Substitutions in a minibinder against a C-type cytochrome

The target is a C-type cytochrome from a Carboxylicivirga species, possibly a single domain of the protein.

Target sequence: MLMLSIVLMSFTQEKKPWDIPAKYKAMTNPQSADDADMIKIGKMNYSRHCKSCHGNIGQGNGPKARSIDADLGDFTTAEFQAQKDGVIYYQSFIGRDEMPNFEKKIPDDEDRWAIVTYMRTLKK

Starting binder sequence: MTERERAIKKAEKLNRLFYYMYLDIVDKQEKTKGQGDPKLFEIIDLMVDYEIGFLEVMLRLVPNNEGFKRLYERFQKLKAKWEAVKAQ

In silico complex, binder last:
């Protein structure tokens, strides 16, 4: 019974950490965190590209969330918000298997950073 | 940064905001499938044409500004999208 519980816990804990290249970890958001215009641009881009899966305020509860076989996370948490700008950028726009690459859909880097600026406002 | 450079940067930022505002409005009108307000159609026409005219002027003043070049291309595409929405 104890051995079976350990195996089951191993299965449920097989979510892999993000492997983020050093160049993205070093990136910082060039926009001011309180730039109201960039926050609005970011919110509009978020609504266009992110909200259907991640939800109105980034809790991973959007209408398409149930059809996604991936950990959508929760942008409102202190854990998410403690991540560096470049980490959030990579996760959002470069992605991995279950989180698609958005570079083609959002080709302007200023718009990508505006989304990160907006996501920073979602903290509880 | 000079006052001129500051004003150009602010103009670029404001017109980027307007682009997304009008893109959102056009997308919402597309979803109405022709049941939109005709006065709103006229306003959208005027504002999109104004933005294109403004960007043409800005590109004569600062021809190598990549922000205005990209916005001009975006508003041209938005106008084409809007014409298609009006025709539905």
């Amino acid at each position: 019974m104890l051995m079976l519980s350990i195996v089951l816990m191993s299965f449920t804990q097989e979510k892999k950490p993000w492997d983020i290249p050093a160049k993205y970890k070093a990136m910082t958001n060039p926009q001011s965190a309180d730039d109201a215009d960039m926050i609005k641009i970011g919110k509009m881009n978020y609504s266009r590209h992110c909200k259907s899966c991640h939800g109105n305020i980034g809790q991973g509860n959007g209408p398409k969330a149930r059809s996604i076989d991936a950990d959508l996370g929760d942008f409102t948490t202190a854990e998410f918000q403690a991540q560096k700008d470049g980490v959030i950028y990579y996760q959002s726009f470069i992605g991995r298997d279950e989180m698609p690459n958005f570079e083609k859909k959002i080709p302007d880097d200023e718009d990508r950073w505006a989304i990160v600026t907006y996501m920073r406002t979602l903290k509880k | 940064m000079t006052e001129r450079e500051r004003a150009i940067k602010k103009a670029e930022k404001l017109n980027r905001l307007f682009y997304y505002m009008y893109l959102d409005i056009v997308d919402k009108q597309e979803k109405t499938k022709g049941q939109g307000d005709p006065k709103l159609f006229e306003i959208i026409d005027l504002m999109v044409d104004y933005e294109i005219g403004f960007l043409e002027v800005m590109l004569r003043l600062v021809p190598n500004n990549e922000g205005f070049k990209r916005l001009y291309e975006r508003f041209q595409k938005l106008k084409a999208k809007w014409e298609a929405v009006k025709a539905q």

All structures and binding outcomes here are predictions drawn from modelled interfaces, not measurements.

Step 1 introduces R70Y in the binder's third helix. Arg70 has no assignable contacts, because the starting design cannot be placed reliably on the target. The substitution is predicted to improve binding, and the variant becomes the parent, the design on which later substitutions are made. Tyr70 lies against the target's loop residue Asp108 and hydrogen bonds to its Asp111. A fairly rigid ring with a polar tip may settle against this acidic patch better than a flexible arginine does.

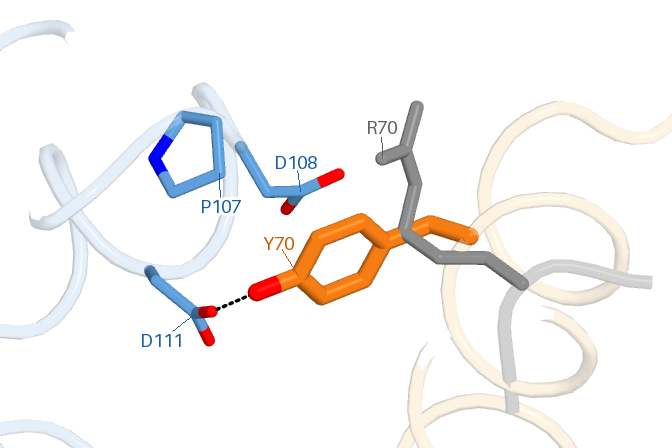
R70Y near target Pro107, Asp108 and Asp111, with the old side chain in gray, the new one in orange and target residues in blue. Each close-up shows one of several predicted models, with close polar atoms joined by dashes; the text counts only contacts that most of the models share.

Step 2 tests V48I in the second helix, where Val48 has no lasting contact with the target. Predicted affinity is essentially unchanged, and the parent is kept. Ile48 also stays clear of the target, so one extra methylene group here appears to matter little.

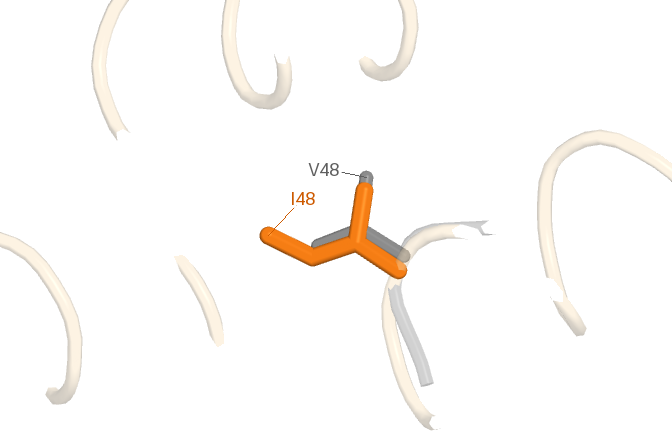
V48I, with no target residue near enough to be drawn.

In step 3, R16N replaces an arginine of the first helix that rests against target Ile41 and Glu110 and forms salt bridges with Asp108 and Asp111. The change is predicted to be severely damaging and is dropped. No dependable binding geometry remains. Asparagine is short and neutral, and probably supplies neither the reach nor the charge that this cluster of carboxylates calls for.

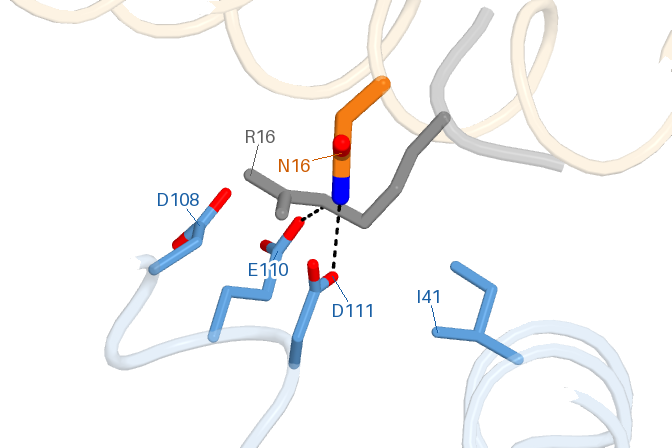
R16N beside target Ile41, Asp108, Glu110 and Asp111.

Step 4 combines K13H/L17H/L23M/Y70H. In the parent, Lys13 pairs with the target's Asp35 and lies along its Asp37 and Met38. Leu17 touches target Lys40 and Ile41, Leu23 touches Arg48, and Tyr70 holds its contacts with Asp108 and Asp111. Predicted affinity falls sharply, so the parent stands. The variant has no well-defined position on the target. Histidine, mostly uncharged at neutral pH, is likely a poor replacement for both a charged lysine and a nonpolar leucine, but the loss cannot be assigned to any one substitution.

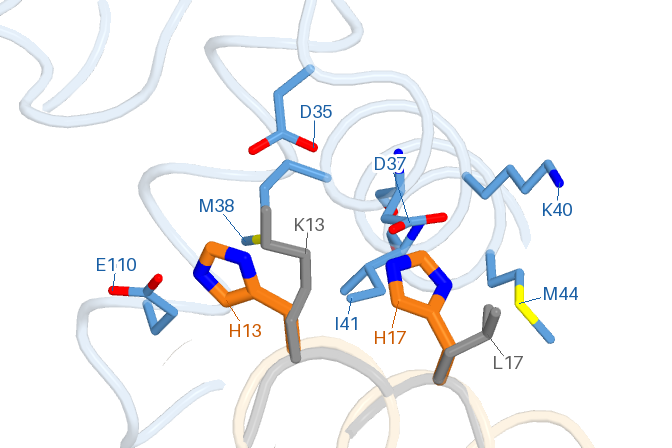
K13H and L17H, laid onto the parent's pose, with target Asp35, Asp37, Met38, Lys40, Ile41, Met44 and Glu110.

Step 5 makes M21L/I25K/G67K/R74L. Of the original residues, only Met21 touches the target consistently, at Met44. The set is predicted to be advantageous and is carried forward. Leu21 keeps the Met44 contact, while Lys25 and Leu74 remain off the interface. Lys67 forms a salt bridge with target Glu110, as does the binder's Arg16, although Tyr70 loses its hydrogen bond to Asp111. Extra positive charge at the acidic patch is a plausible cause, and replacing glycine may also steady the third helix, but neither effect is isolated.

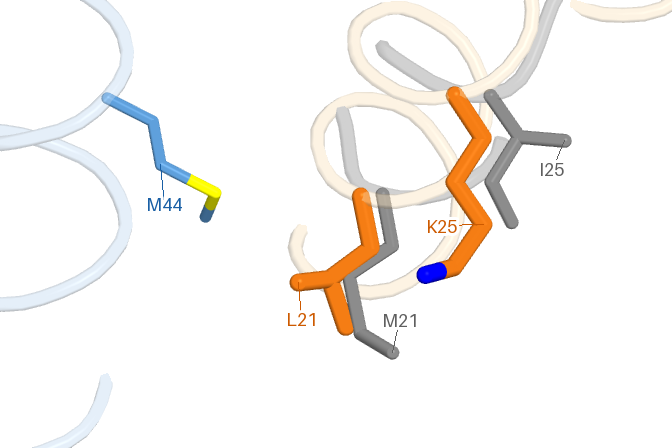
M21L and I25K, shown with target Met44.

Step 6, D24E, lengthens an acidic side chain in the first helix that forms a salt bridge with target Arg48. It is predicted to be tolerated, with no clear gain, and the parent retains Asp24. Glu24 makes no persistent target contact, which suggests that this particular salt bridge contributes little.

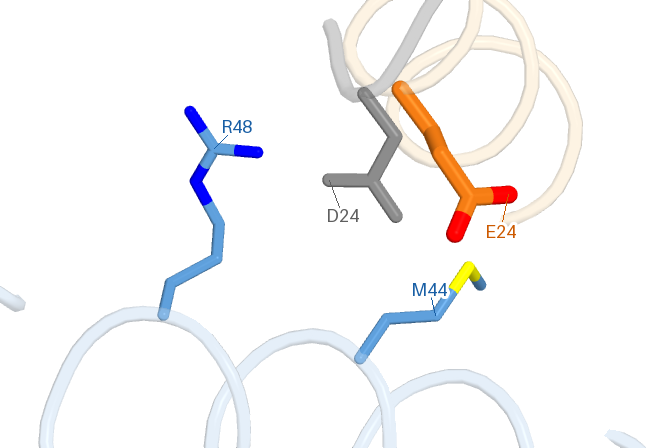
D24E near target Met44 and Arg48.

Step 7 applies Y20T. The binder's Tyr20 sits among target Ile41, Met44, Asn45 and Asp111, and hydrogen bonds to Asp111. Modelling predicts a large impairment of binding, and the substitution is discarded. The complex no longer takes a reliable form. Threonine has a hydroxyl group but is probably too short to reach Asp111 or to cover the nonpolar surface of Ile41 and Met44.

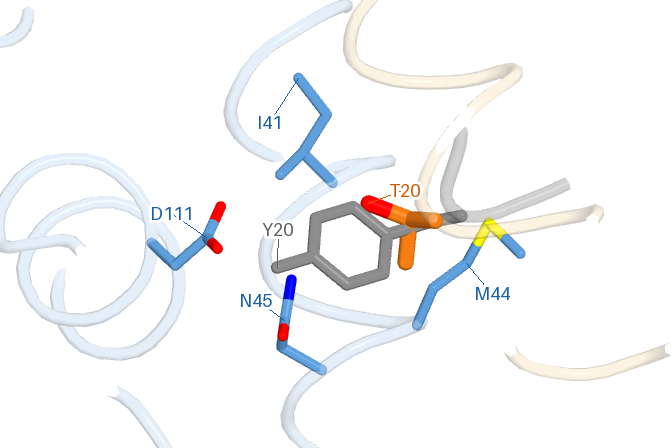
Y20T among target Ile41, Met44, Asn45 and Asp111.

Step 8 tries Y20F/L23F/D24V/Y70F. The substitutions affect Tyr20 at that same site, Leu23 and Asp24 at target Arg48, and Tyr70 at Asp108. Together they are predicted to be very harmful, and none is kept. The model cannot place this variant with confidence. Phenylalanine lacks the hydroxyl that links Tyr20 to Asp111, and valine removes a charge. The resulting face may be too nonpolar for such a charged surface, though the individual effects are unresolved.

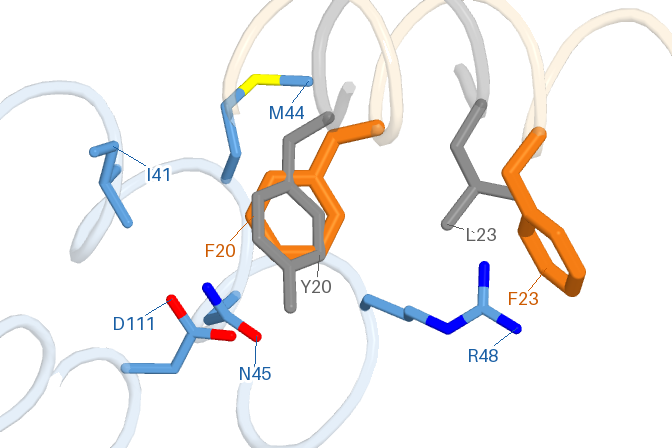
Y20F and L23F with target Ile41, Met44, Asn45, Arg48 and Asp111.

Step 9 pairs K13R/R16N. Lys13 contacts target Asp35, Asp37 and Met38, while Arg16 touches Ile41 and bridges to Asp108, Glu110 and Asp111. A steep fall in affinity is predicted, leaving the parent in place. Arg13 preserves the Asp35 salt bridge and the Met38 contact but leaves Asp37, and Asn16 offers only hydrogen bonds to Glu110 and Asp111. Elsewhere, the binder's Tyr20 gains a hydrogen bond to Asn45, Lys67 pairs with Asp108 and Tyr70 meets Pro107, while Asp24 loses Arg48. In light of step 3, the likeliest explanation is that neutral hydrogen bonds cannot replace the charge of Arg16.

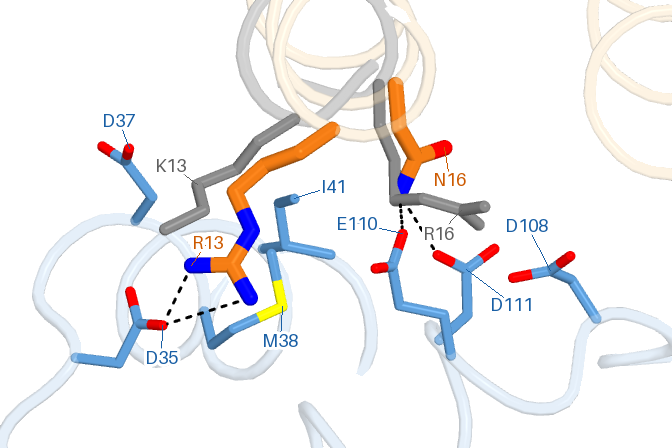
R16N and K13R with target Asp35, Asp37, Met38, Ile41, Asp108, Glu110 and Asp111.

Step 10 introduces D49E/L71F in the second and third helices, at positions without regular target contact. Predicted affinity rises, and this variant becomes the parent. Neither Glu49 nor Phe71 engages the target, so the contacts do not explain the gain. Glutamate favors helices more than aspartate does, and phenylalanine could alter packing within the binder, but both ideas are conjecture.

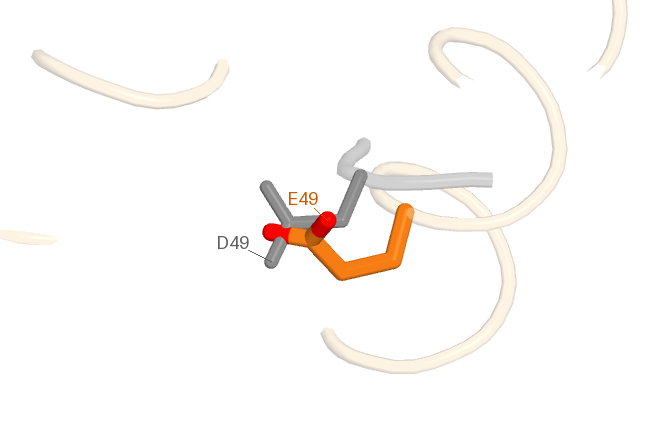
D49E, with no target residue within drawing range.

Step 11 tests K13L/L23F/K67Y/Y70R. Lys13 pairs with target Asp35 and touches Asp37 and Met38, and Lys67 now bridges to both Asp108 and Glu110. Leu23 leans on Arg48, and Tyr70 on Asp108. The combination is predicted to be highly damaging and is set aside. It yields no trustworthy arrangement of the two proteins. Removing lysines that face carboxylates probably contributes, as may the reversal of step 1.

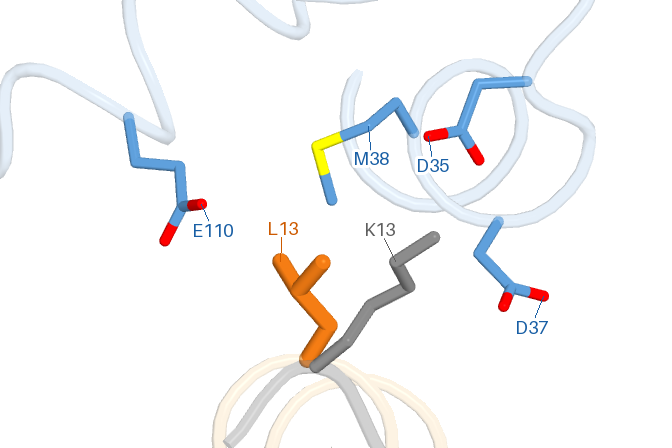
K13L beside target Asp35, Asp37, Met38 and Glu110.

In step 12, L23F/Y70L changes the side chains that rest on target Arg48 and Asp108, respectively. Binding is predicted to be greatly impaired, and the parent is unchanged. Phe23 and Leu70 each touch the same partner as before. However, the binder's Tyr20 now also contacts Arg48, and its Asp27 loses a salt bridge with that residue. The bulkier Phe23 may disturb the arrangement around Arg48, and leucine may suit the acidic loop less well than tyrosine.

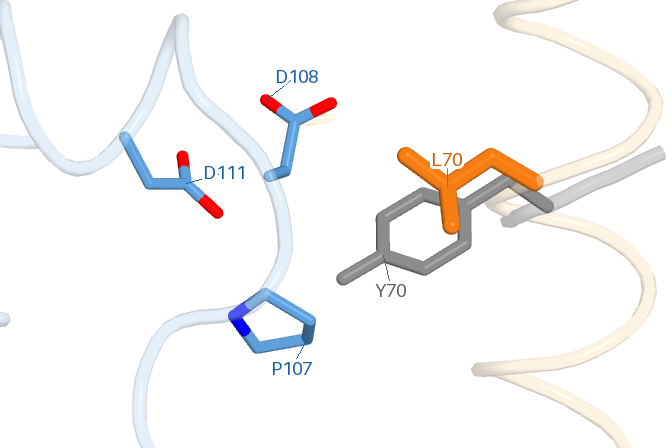
Y70L near target Pro107, Asp108 and Asp111.

Step 13 makes R16S/D24S, replacing the arginine that spans target Ile41, Asp108, Glu110 and Asp111, and the aspartate paired with Arg48. Predicted affinity drops heavily, and the pair is not adopted. The binder's position on the target becomes uncertain. Because the Asp24 salt bridge appears dispensable in step 6, the loss of Arg16 is the more probable cause.

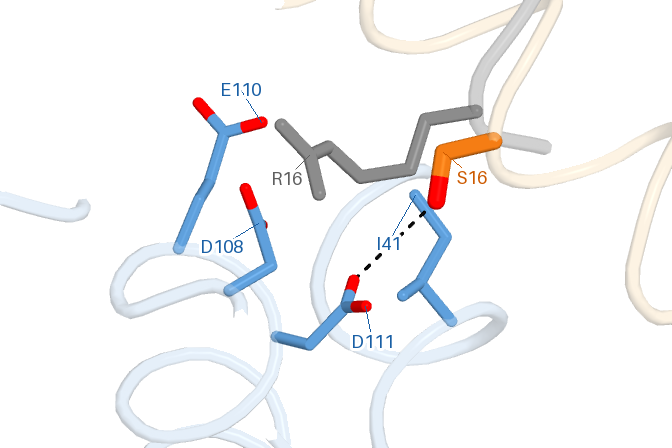
R16S with target Ile41, Asp108, Glu110 and Asp111.

Step 14 combines K13R/R16D/D24N/K67R. Each original residue forms salt bridges with the target: Lys13 with Asp35, Arg16 with the acidic patch, Asp24 with Arg48, and Lys67 with Asp108 and Glu110. This set is predicted to be strongly harmful, so the parent remains. No credible docked structure emerges. The lysine-to-arginine exchanges conserve charge, whereas Asp16 would put a carboxylate among the target's own. Repulsion there is a reasonable inference, although it is not tested alone.

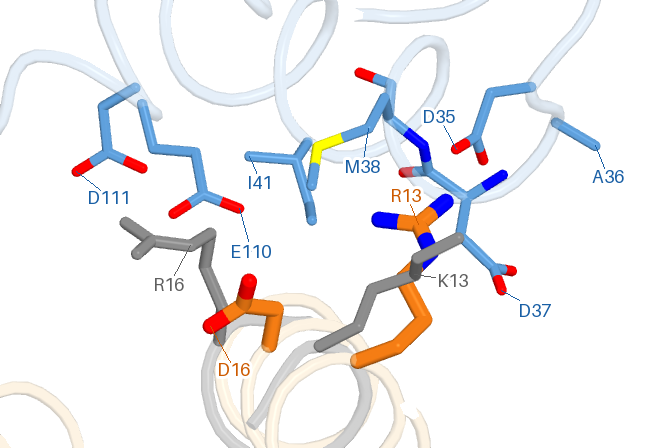
R16D and K13R, laid onto the parent's pose, with target Asp35, Ala36, Asp37, Met38, Ile41, Glu110 and Asp111.

Step 15 applies L17E/L21Y to leucines that cover target Lys40 and Ile41, and Met44, respectively. The prediction is a large fall in affinity, and both leucines are retained. Glu17 lies close to the like-charged target Asp37, and Tyr21 fails to hold any target contact. The binder's Lys13 loses Asp35, Asp37 and Met38, while Leu23 and Asp24 now touch Met44 and Tyr20 hydrogen bonds to Asn45. Charge repulsion and lost nonpolar packing may together shift the first helix.

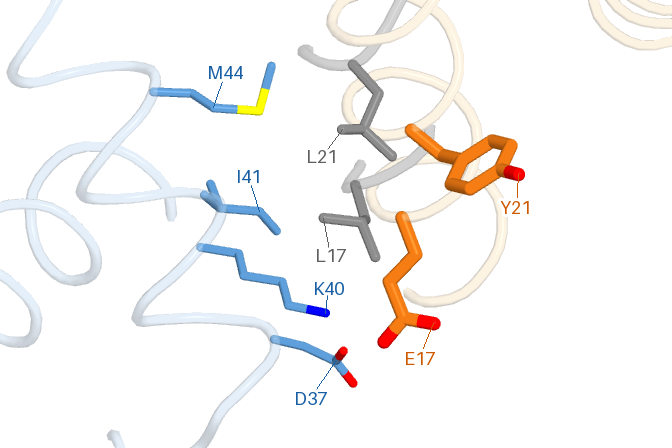
L17E and L21Y with target Asp37, Lys40, Ile41 and Met44.

Step 16 makes L23F alone, at the leucine that lies against target Arg48. It is predicted to impair binding and is not carried forward. Phe23 still touches Arg48, but as in step 12, Tyr20 gains contact with that arginine and Asp27 loses its salt bridge to it. L23F is therefore enough to cause this rearrangement, perhaps through crowding. The larger predicted loss in step 12 suggests that Y70L carries a further cost.

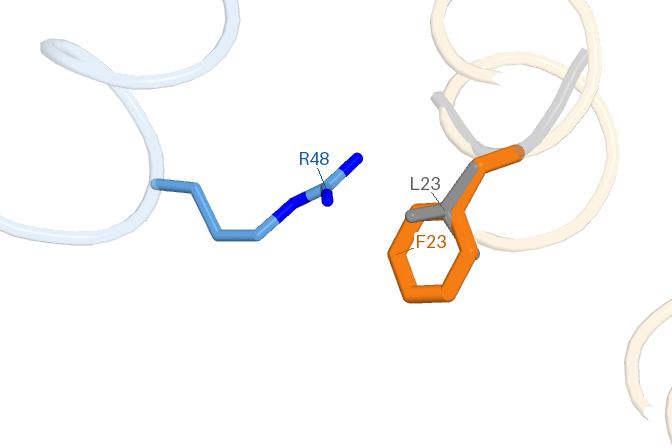
L23F beside target Arg48.

Step 17 introduces E51N in the second helix, where Glu51 makes no sustained contact with the target. The substitution is predicted to be helpful and is kept. Asn51 is likewise off the interface, so direct contacts offer no explanation. Removing a negative charge might ease the approach to an acidic site, but this is speculative.

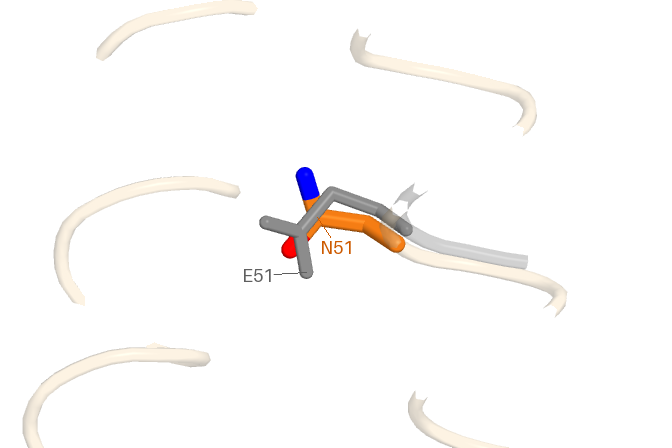
E51N, with no target residue close enough to appear.

The best design is the product of step 17 and carries M21L/I25K/D49E/E51N/G67K/R70Y/L71F/R74L. Its predicted binding is far better than that of the starting design, and its interface is modelled with confidence.

Final binder sequence: MTERERAIKKAEKLNRLFYYLYLDKVDKQEKTKGQGDPKLFEIIDLMVEYNIGFLEVMLRLVPNNEKFKYFYELFQKLKAKWEAVKAQ

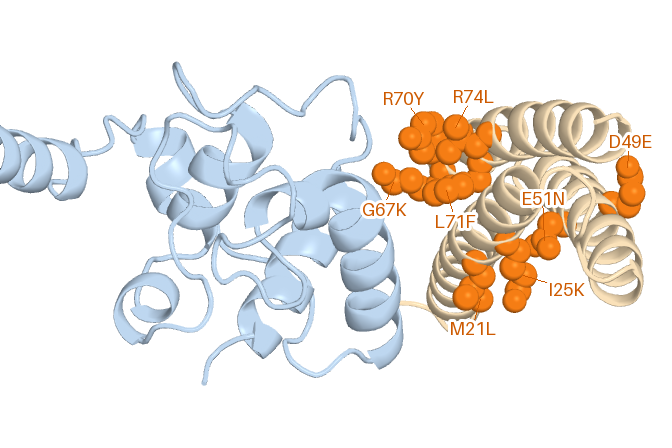
The whole final complex, with the target in pale blue, the binder in pale orange and side chains that differ from the start as orange spheres.

For this target, the predictions favor a first helix with nonpolar side chains in the middle of its binding face and complementary charges around them. The clearest preferences are at binder positions 16 and 20. Position 16 favors a long, positively charged arginine that reaches target Asp108, Glu110 and Asp111. Position 20 favors a tyrosine that covers Ile41 and Met44 and hydrogen bonds to Asp111. From the third helix, Tyr70 rests on Asp108, and Lys67 adds positive charge at Asp108 and Glu110. The binder's Lys13 pairs with Asp35, and its Leu17 and Leu21 cover Lys40, Ile41 and Met44, though these residues and Lys67 are only ever varied alongside others. At target Arg48, the models prefer leucine at position 23, with Asp24 and Asp27 as charge partners, and position 24 also tolerates glutamate.

The predictions argue against short, neutral or acidic residues at position 16, a small residue at 20 and phenylalanine at 23. Combinations that remove the interface lysines or put a carboxylate near target Asp37 also fare poorly. The binder's Glu12 remains close to the like-charged Glu110 and is untested. Positions away from the target also deserve attention, since D49E/L71F and E51N improve predicted binding without making contacts of their own.